# Reading a minibinder's interface with an Aquimarina IPExxxVDY family protein

The starting design is a helical, 79-residue minibinder that lays helix 3 across its target, an IPExxxVDY family protein from an unclassified Aquimarina. Helix 2 adds contacts with the target's loops.

Target sequence: MDTIHFDIQKSNIEDYLTTAIFVNNIDLKDILFQVEQSQIKDPSLINIAGAYEGISPYIAFHLKNHFLKDTIREYQYYGDRFTLMEYANTGIPGDHTITCQIDICKDVVEWSNFKNFDSLTAIEFDYSDIGSFRFERKQYEAAISTLCNNQIKELYV

Starting binder: MEKFIKDLIEFAEDVIRRYTSGKMSNEEFREKHREFLRRYDEIKRRYYKLSEEEKKRILKLNHKLKNLSNILLFLKDLQ

In silico complex, binder last:
Amino acid sequence: MDTIHFDIQKSNIEDYLTTAIFVNNIDLKDILFQVEQSQIKDPSLINIAGAYEGISPYIAFHLKNHFLKDTIREYQYYGDRFTLMEYANTGIPGDHTITCQIDICKDVVEWSNFKNFDSLTAIEFDYSDIGSFRFERKQYEAAISTLCNNQIKELYV
Amino acid sequence: MEKFIKDLIEFAEDVIRRYTSGKMSNEEFREKHREFLRRYDEIKRRYYKLSEEEKKRILKLNHKLKNLSNILLFLKDLQ
Repeated sequence: MDTIHFDIQKSNIEDYLTTAIFVNNIDLKDILFQVEQSQIKDPSLINIAGAYEGISPYIAFHLKNHFLKDTIREYQYYGDRFTLMEYANTGIPGDHTITCQIDICKDVVEWSNFKNFDSLTAIEFDYSDIGSFRFERKQYEAAISTLCNNQIKELYV
Repeated sequence: MEKFIKDLIEFAEDVIRRYTSGKMSNEEFREKHREFLRRYDEIKRRYYKLSEEEKKRILKLNHKLKNLSNILLFLKDLQ
């Protein structure tokens, strides 16, 4: 079984908070960077690999329960697919966002079928080397609950 | 485009300030939030027609708008 945890971080771009995702103690941005950088043939596009920023912890944990599939319309796609992180190079919601299918079963939560959102500026990466992540449901829910209870009060600026 | 985004940022900041200080009713907040969303959607539609230089100039403003949009959603949920 894979493990997941989250961290609330300050954006490197502007003064707000983002949700970092760690799978097996590795930042998901770094997992994605490794898969994406090898697929970039055009040197002018090298800055695209791993260029993600986490979604607002307000949406993820306080207003909604994003990673339990209760989220805003803008973060939902056909086939039980959900935004994981947004593209940092534009700041436009929906542009080149990294998504996956989330399936919540009795004892397991599965993240599968990783894909960038199709936009006019997007490169479609092949994520078959990632395959899927399978989390024990209790561990997944505990990781989410930790963030719901502890840190969101400071998001008002 | 840059002026349009800056004007929307100021609009959102004013709504947040007035609502959180008790100077705006819930009904007025909902009306202002709808206006914000309409103008934000226009920015999203126009973004992809901009030159690469224009896109770079407005990058930080786009992220600020995204953050302000999330704050407005938070405040709406408190109603």

Every structure and binding outcome here comes from computation, not measurement. Each variant mutates the best binder so far, called the parent, which stays in place until a variant improves on it.

## The target's loops and the middle of helix 3

Problem. Binder L59 rests on target N89 and T90. Binder H63 nestles among target I13, Y16, A88 and G91, hydrogen bonding to Y16 and the A88 backbone. Would L59→Y with H63→L outcompete the parent?

Solution. No, it is predicted to lose badly, with no reliable bound pose. Leucine cannot make histidine's side-chain hydrogen bonds, and tyrosine may crowd the loop; either could be responsible.

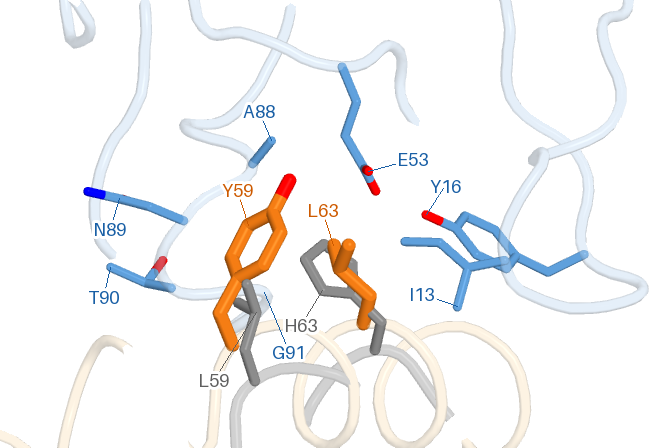
H63→L and L59→Y, with old side chains gray, new ones orange, and target residues including Y16, A88 and T90 blue. Here and below, any dashes link polar atoms that lie close in one sampled model; only those that persist from model to model count as bonds in the text.

Problem. Binder Y48 touches target I92, L120 and T121 and hydrogen bonds to D95. Binder N62 meets target G91 and bonds to the T90 backbone. Does Y48→W with N62→Q hurt binding?

Solution. Yes, predicted binding suffers greatly, and the binder's placement becomes uncertain. Both side chains grow, which may displace their hydrogen-bonding groups.

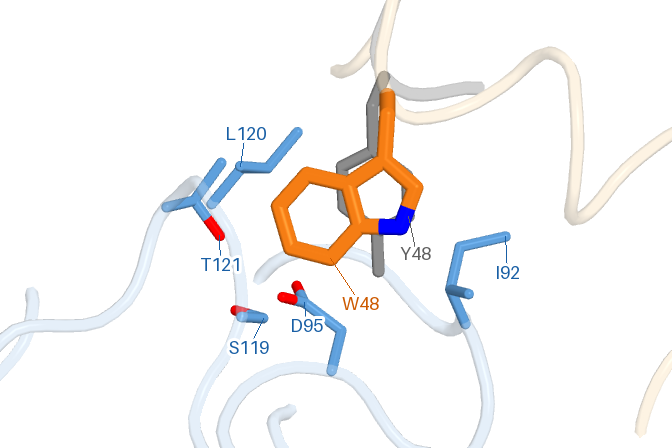
Y48→W, overlaid on the parent's pose, beside target I92, D95 and L120.

Problem. Binder N67 lies against target Y16, while binder L75 has no consistent partner. True or false: N67→I with L75→V costs binding.

Solution. True; the predicted loss is large, and no dependable pose emerges. Both replacements branch at the beta carbon, which could weaken helix 3, and position 67 loses its polarity.

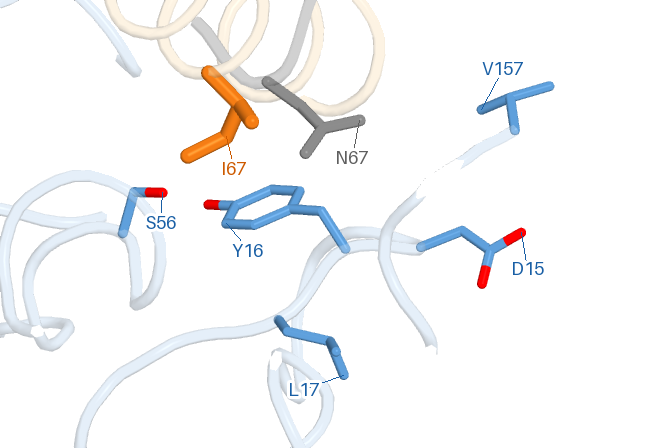
N67→I near target D15, Y16 and V157.

Problem. Would N67→H alone, at that same contact with target Y16, outcompete the parent?

Solution. Yes, it is predicted to, and it becomes the parent. H67 touches target Y156 as well as Y16, although binder K44 and N70 ease away from target P93 and S56, respectively. A flat, polar ring plausibly suits these tyrosines.

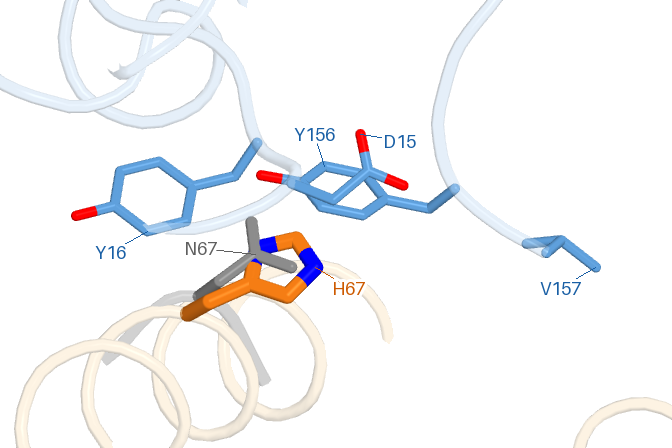
N67→H with target Y16 and Y156.

Problem. Binder K60 grazes target I13 and E14, and binder H63 still bonds to target Y16 and A88. Does K60→Q with H63→F weaken binding?

Solution. Yes, modelled binding falls sharply, leaving no trustworthy pose. Phenylalanine offers a ring without histidine's hydrogen-bonding nitrogens, a likely liability, though K60→Q may contribute.

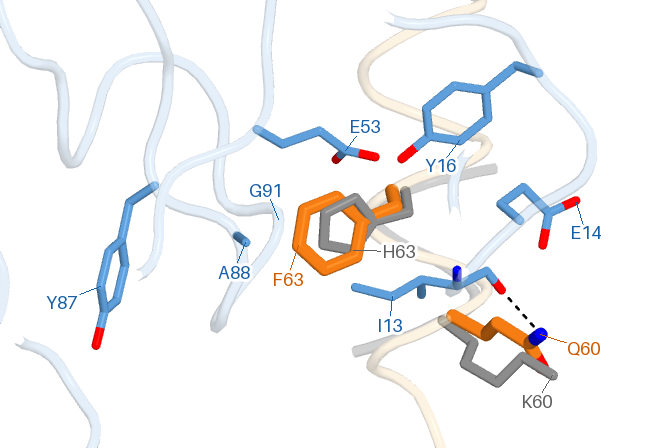
H63→F and K60→Q among target I13, E14, Y16 and A88.

Problem. Binder H67 contacts target Y16 and Y156, while binder N70 only brushes target S56, I59 and Y75. True or false: H67→K with N70→Q sacrifices binding.

Solution. True; predicted binding is much poorer, and no clear pose forms. A flexible, charged lysine may replace the ring poorly, but its effect cannot be separated from glutamine's.

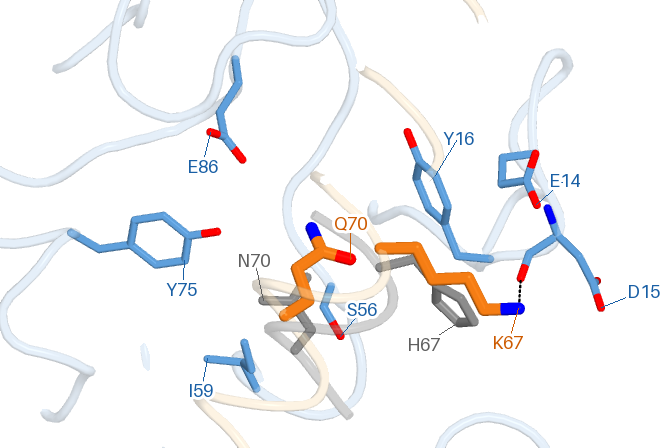
H67→K and N70→Q with target Y16, S56, I59 and Y75.

Problem. Would H67→D, replacing the ring beside target Y16 and Y156 with a short acid, beat the parent?

Solution. No, it is expected to fall far behind, with no settled placement. Lost ring packing and repulsion from nearby target D15 are plausible causes.

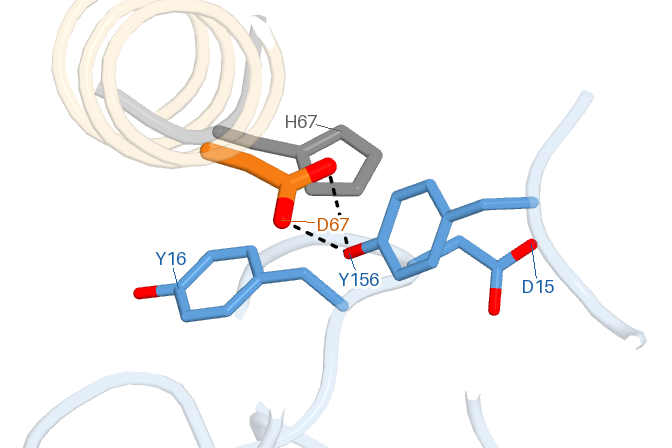
H67→D beside target D15, Y16 and Y156.

Problem. Binder Y47, on helix 2, covers target T90 and I92. Binder T20, on helix 1, makes no lasting contact. Does T20→D with Y47→M harm binding?

Solution. Yes, severely in the prediction, which yields no reliable pose. Methionine may cover the loop less well, or aspartate may destabilize helix 1.

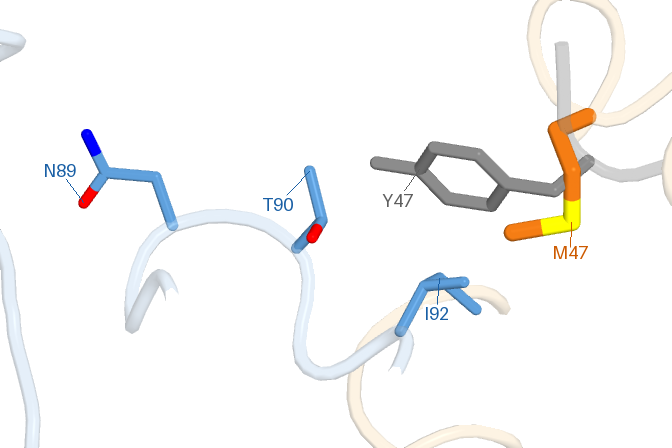
Y47→M, overlaid on the parent's pose, near target N89, T90 and I92.

## The C-terminal stretch of helix 3 and the loop contacts

Problem. Binder N62 bonds to the target's T90 backbone and touches G91 and I92. Binder D77 meets target L63. True or false: N62→T with D77→H costs binding.

Solution. False; predicted binding improves, and both mutations carry forward. T62 preserves asparagine's contacts, while H77 reaches target I72 as well as L63. Binder K64 also gains target E14, and binder I71 gains target Y58. Histidine may suit its hydrophobic neighbors better than aspartate does, though neither mutation is tested alone.

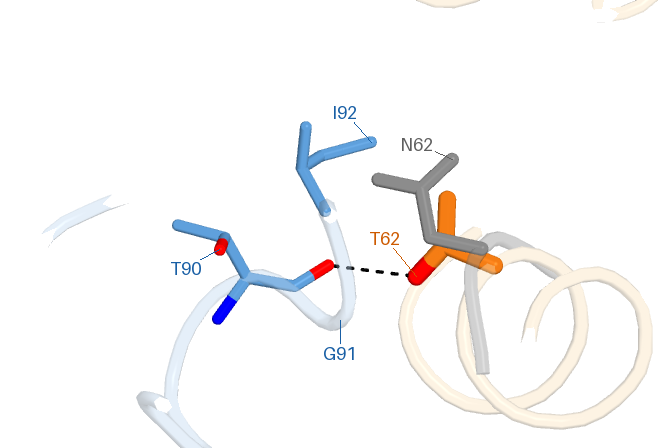
N62→T against target T90, G91 and I92.

Problem. Binder Y40 leans on target P93, and binder I71 on target Y58. Would Y40→E with I71→V outcompete the parent?

Solution. No, it is predicted to lose. E40 still touches P93, but V71 meets target L155 instead of Y58. Despite gains elsewhere, binder H63 loses its bond to target Y16 and its packing against A88, suggesting that the smaller side chains let the binder shift.

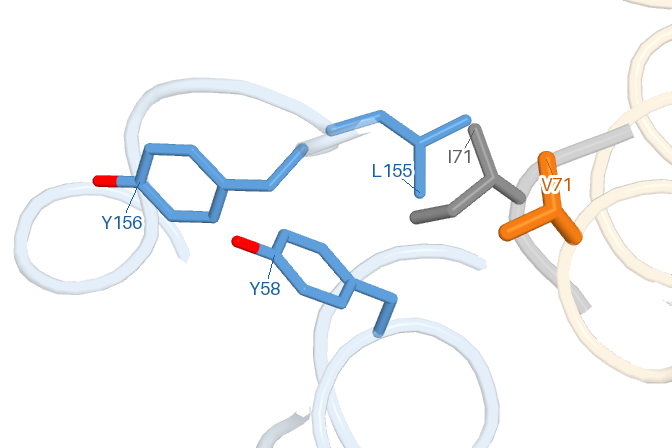
I71→V with target Y58, L155 and Y156.

Problem. Binder Y48 now rests against target I92 and L120, while binder K60 skims target I13 and E14. Does Y48→L with K60→Q hurt binding?

Solution. Yes, computed binding declines. Q60 bonds to the I13 backbone, but L48 keeps only L120, and binder I71 leaves target Y58. The new bond apparently cannot repay the lost packing.

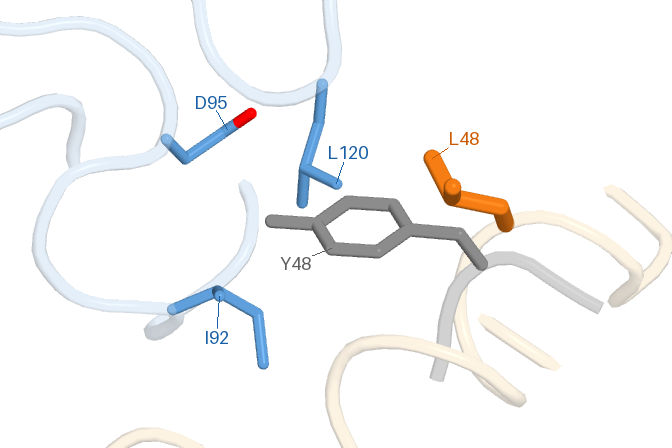
Y48→L beside target I92, D95 and L120.

Problem. Binder F74 lies on target Y58, H62 and L63; binder N70 scarcely reaches target S56, I59 and Y75. True or false: N70→D with F74→L gives up binding.

Solution. True; predicted binding drops. D70 hydrogen bonds to Y75, but L74 loses H62, binder I71 loses Y58, and binder K66 loses its salt bridges to target E53 and E86. An added acid may disturb that charged network, while leucine covers less surface.

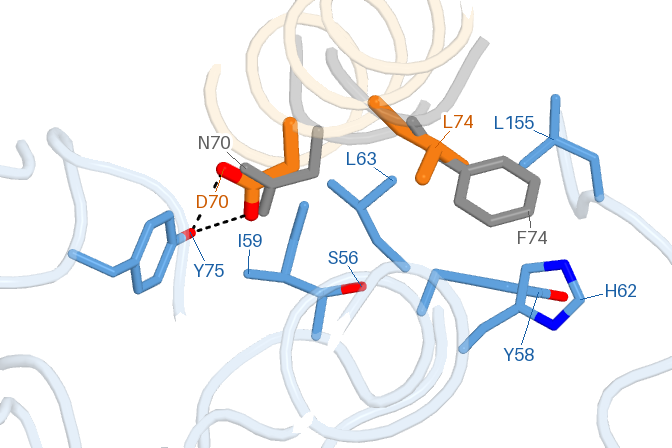
F74→L and N70→D with target Y58, H62, L63 and Y75.

Problem. Binder H77 touches target L63 and I72, adjoining the patch under binder F74. Would F74→R with H77→Y beat the parent?

Solution. No, it is expected to bind less well. R74 keeps target Y58 and forms a salt bridge with E154, while Y77 bonds to target E74 and the R73 backbone. However, position 74 gives up target H62 and L63, and binder H63 loses its bond to target Y16. The new polar contacts may come at the expense of overall fit.

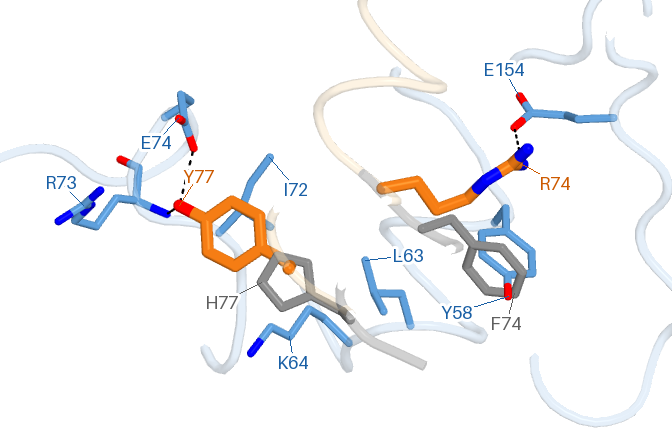
H77→Y and F74→R among target Y58, L63, R73, E74 and E154.

Problem. Binder K60 lightly contacts target I13 and E14, and binder F74 spans target Y58, H62 and L63. Does K60→E with F74→I impair binding?

Solution. Yes, modelled binding weakens. E60 remains peripheral, and I74 meets target Y58, I59 and L155. Binder H63 loses its bond to target Y16, and binder K66 its bridge to target E86. Losing the ring or placing an acid near E14 could explain the decline.

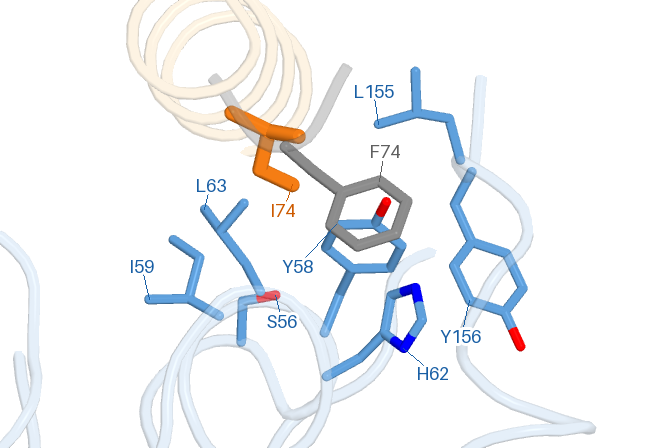
F74→I with target Y58, I59, H62, L63 and L155.

Problem. Binder K64 rests on target E14, while binder N70 still only brushes target S56, I59 and Y75. True or false: K64→R with N70→Y costs binding.

Solution. False; the variant gains predicted binding and becomes the parent. R64 keeps E14, while Y70 settles against S56, I59 and Y75 and hydrogen bonds to target E86. Binder K76 and H77 also engage target E74. Tyrosine plausibly fills space that asparagine leaves open, though arginine may share the credit.

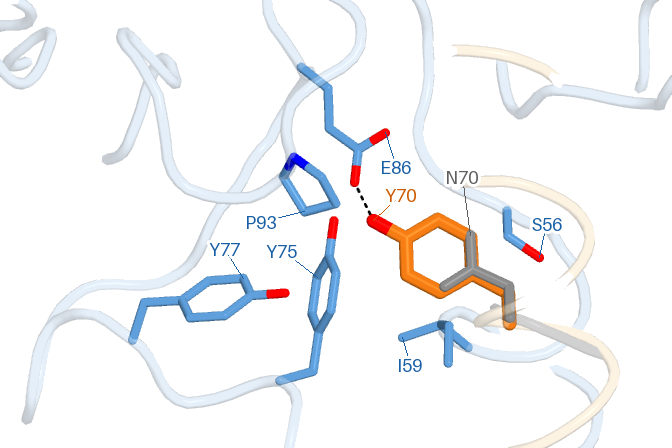
N70→Y among target S56, I59, Y75 and E86.

## Across helices 2 and 3

Problem. Binder K55 has no regular target partner, and binder L68 just grazes target V157. Would K55→E with L68→P outcompete the parent?

Solution. No, it is predicted to lose heavily, with no credible pose. The old contacts explain little; proline, which lacks a backbone amide hydrogen, probably disrupts helix 3, though its effect is not isolated.

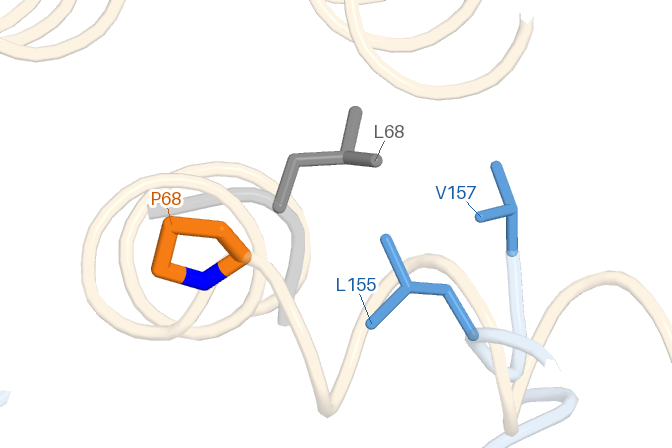
L68→P, overlaid on the parent's pose, near target L155 and V157.

Problem. Binder K44 skims target I92 and P93, while binder Y48 bonds to target D95 and touches L120. Does K44→I with Y48→D hurt binding?

Solution. Yes, predicted binding suffers. I44 rests against I92, but D48 retains only L120, and binder K66 loses its bridge to target E53. Aspartate probably makes a poor neighbor for the acidic D95.

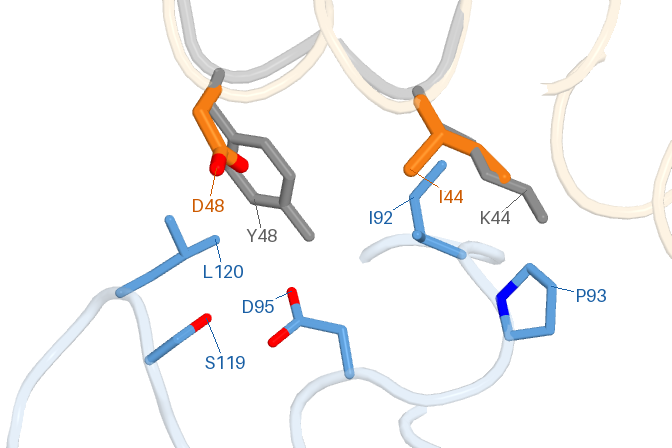
Y48→D and K44→I with target I92, P93, D95 and L120.

Problem. Binder L73 now sits against target I72 and E74. True or false: L73→K forfeits binding.

Solution. True; the computed loss is large, and no convincing pose remains. Despite the nearby acid, the site seems to need hydrophobic packing, and partly burying a charge would be costly.

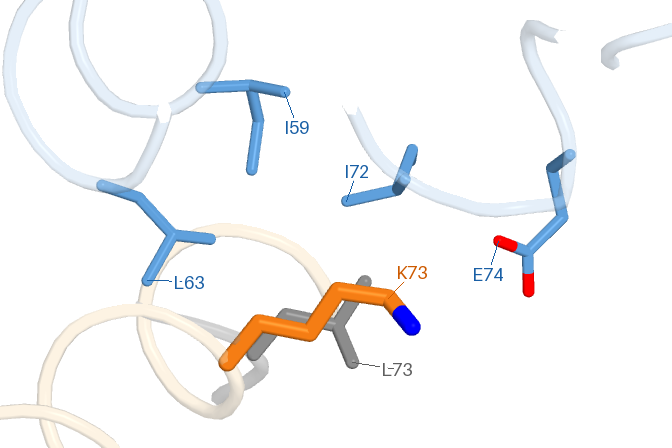
L73→K near target I59, L63, I72 and E74.

Problem. Binder H63 contacts target I13, E14 and G91 and bonds to Y16 and the A88 backbone. Would H63→W beat the parent?

Solution. No, its predicted binding is far weaker. W63 keeps I13, G91 and the A88 bond but loses E14 and Y16. Binder T62 switches its bond from the target's T90 backbone to G91, and binder R64 leaves E14. The larger ring seems too bulky to sit as histidine does.

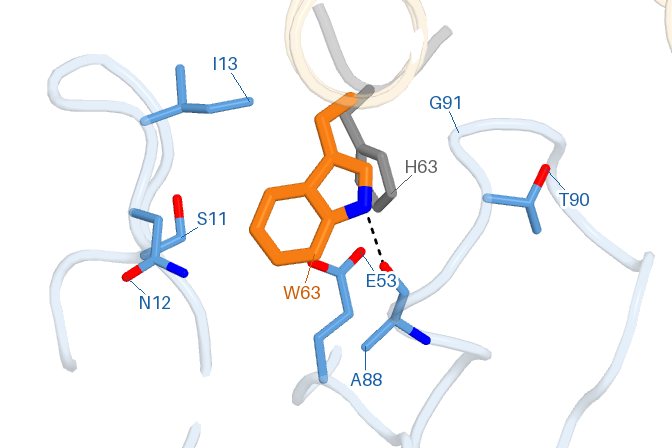
H63→W with target I13, A88, T90 and G91.

## What the target wants from a binder

The best design carries N62→T, K64→R, N67→H, N70→Y and D77→H. It is predicted to bind far better than the starting design, with a confidently modelled interface.

Final binder: MEKFIKDLIEFAEDVIRRYTSGKMSNEEFREKHREFLRRYDEIKRRYYKLSEEEKKRILKLTHRLKHLSYILLFLKHLQ

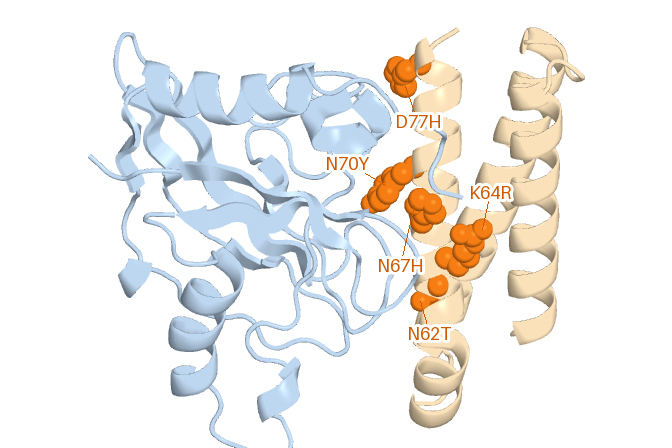
The final complex, with the target pale blue, the binder pale orange and side chains that differ from the start as orange spheres.

The predictions favor compact, polar rings around target Y16. Binder H63 bonds to Y16 and the A88 backbone, while binder H67 lies against Y16 and bonds to the target's Y156 backbone. Single mutations support both histidines, along with a hydrophobic leucine at binder position 73.

Evidence elsewhere comes from paired mutations and is less certain. It favors tyrosine at binder position 70, reaching target E86, phenylalanine at 74 against target Y58 and L63, and histidine at 77 beside target I72. Along the target's loop from T90 to D95, it favors binder tyrosines at 40, 47 and 48, leucine at 59 and a short hydrogen-bonding residue at 62. Binder R64 rests on target E14, and binder K66 and K76, never mutated, supply salt bridges to target glutamates.

The predictions disfavor an acid at binder position 67, lysine at 73 and tryptophan at 63, and probably also nonpolar residues at 63, nonaromatic ones at 48 or 74, and proline within helix 3. A new hydrogen bond or salt bridge is no assurance of better predicted binding when established contacts are lost along the way.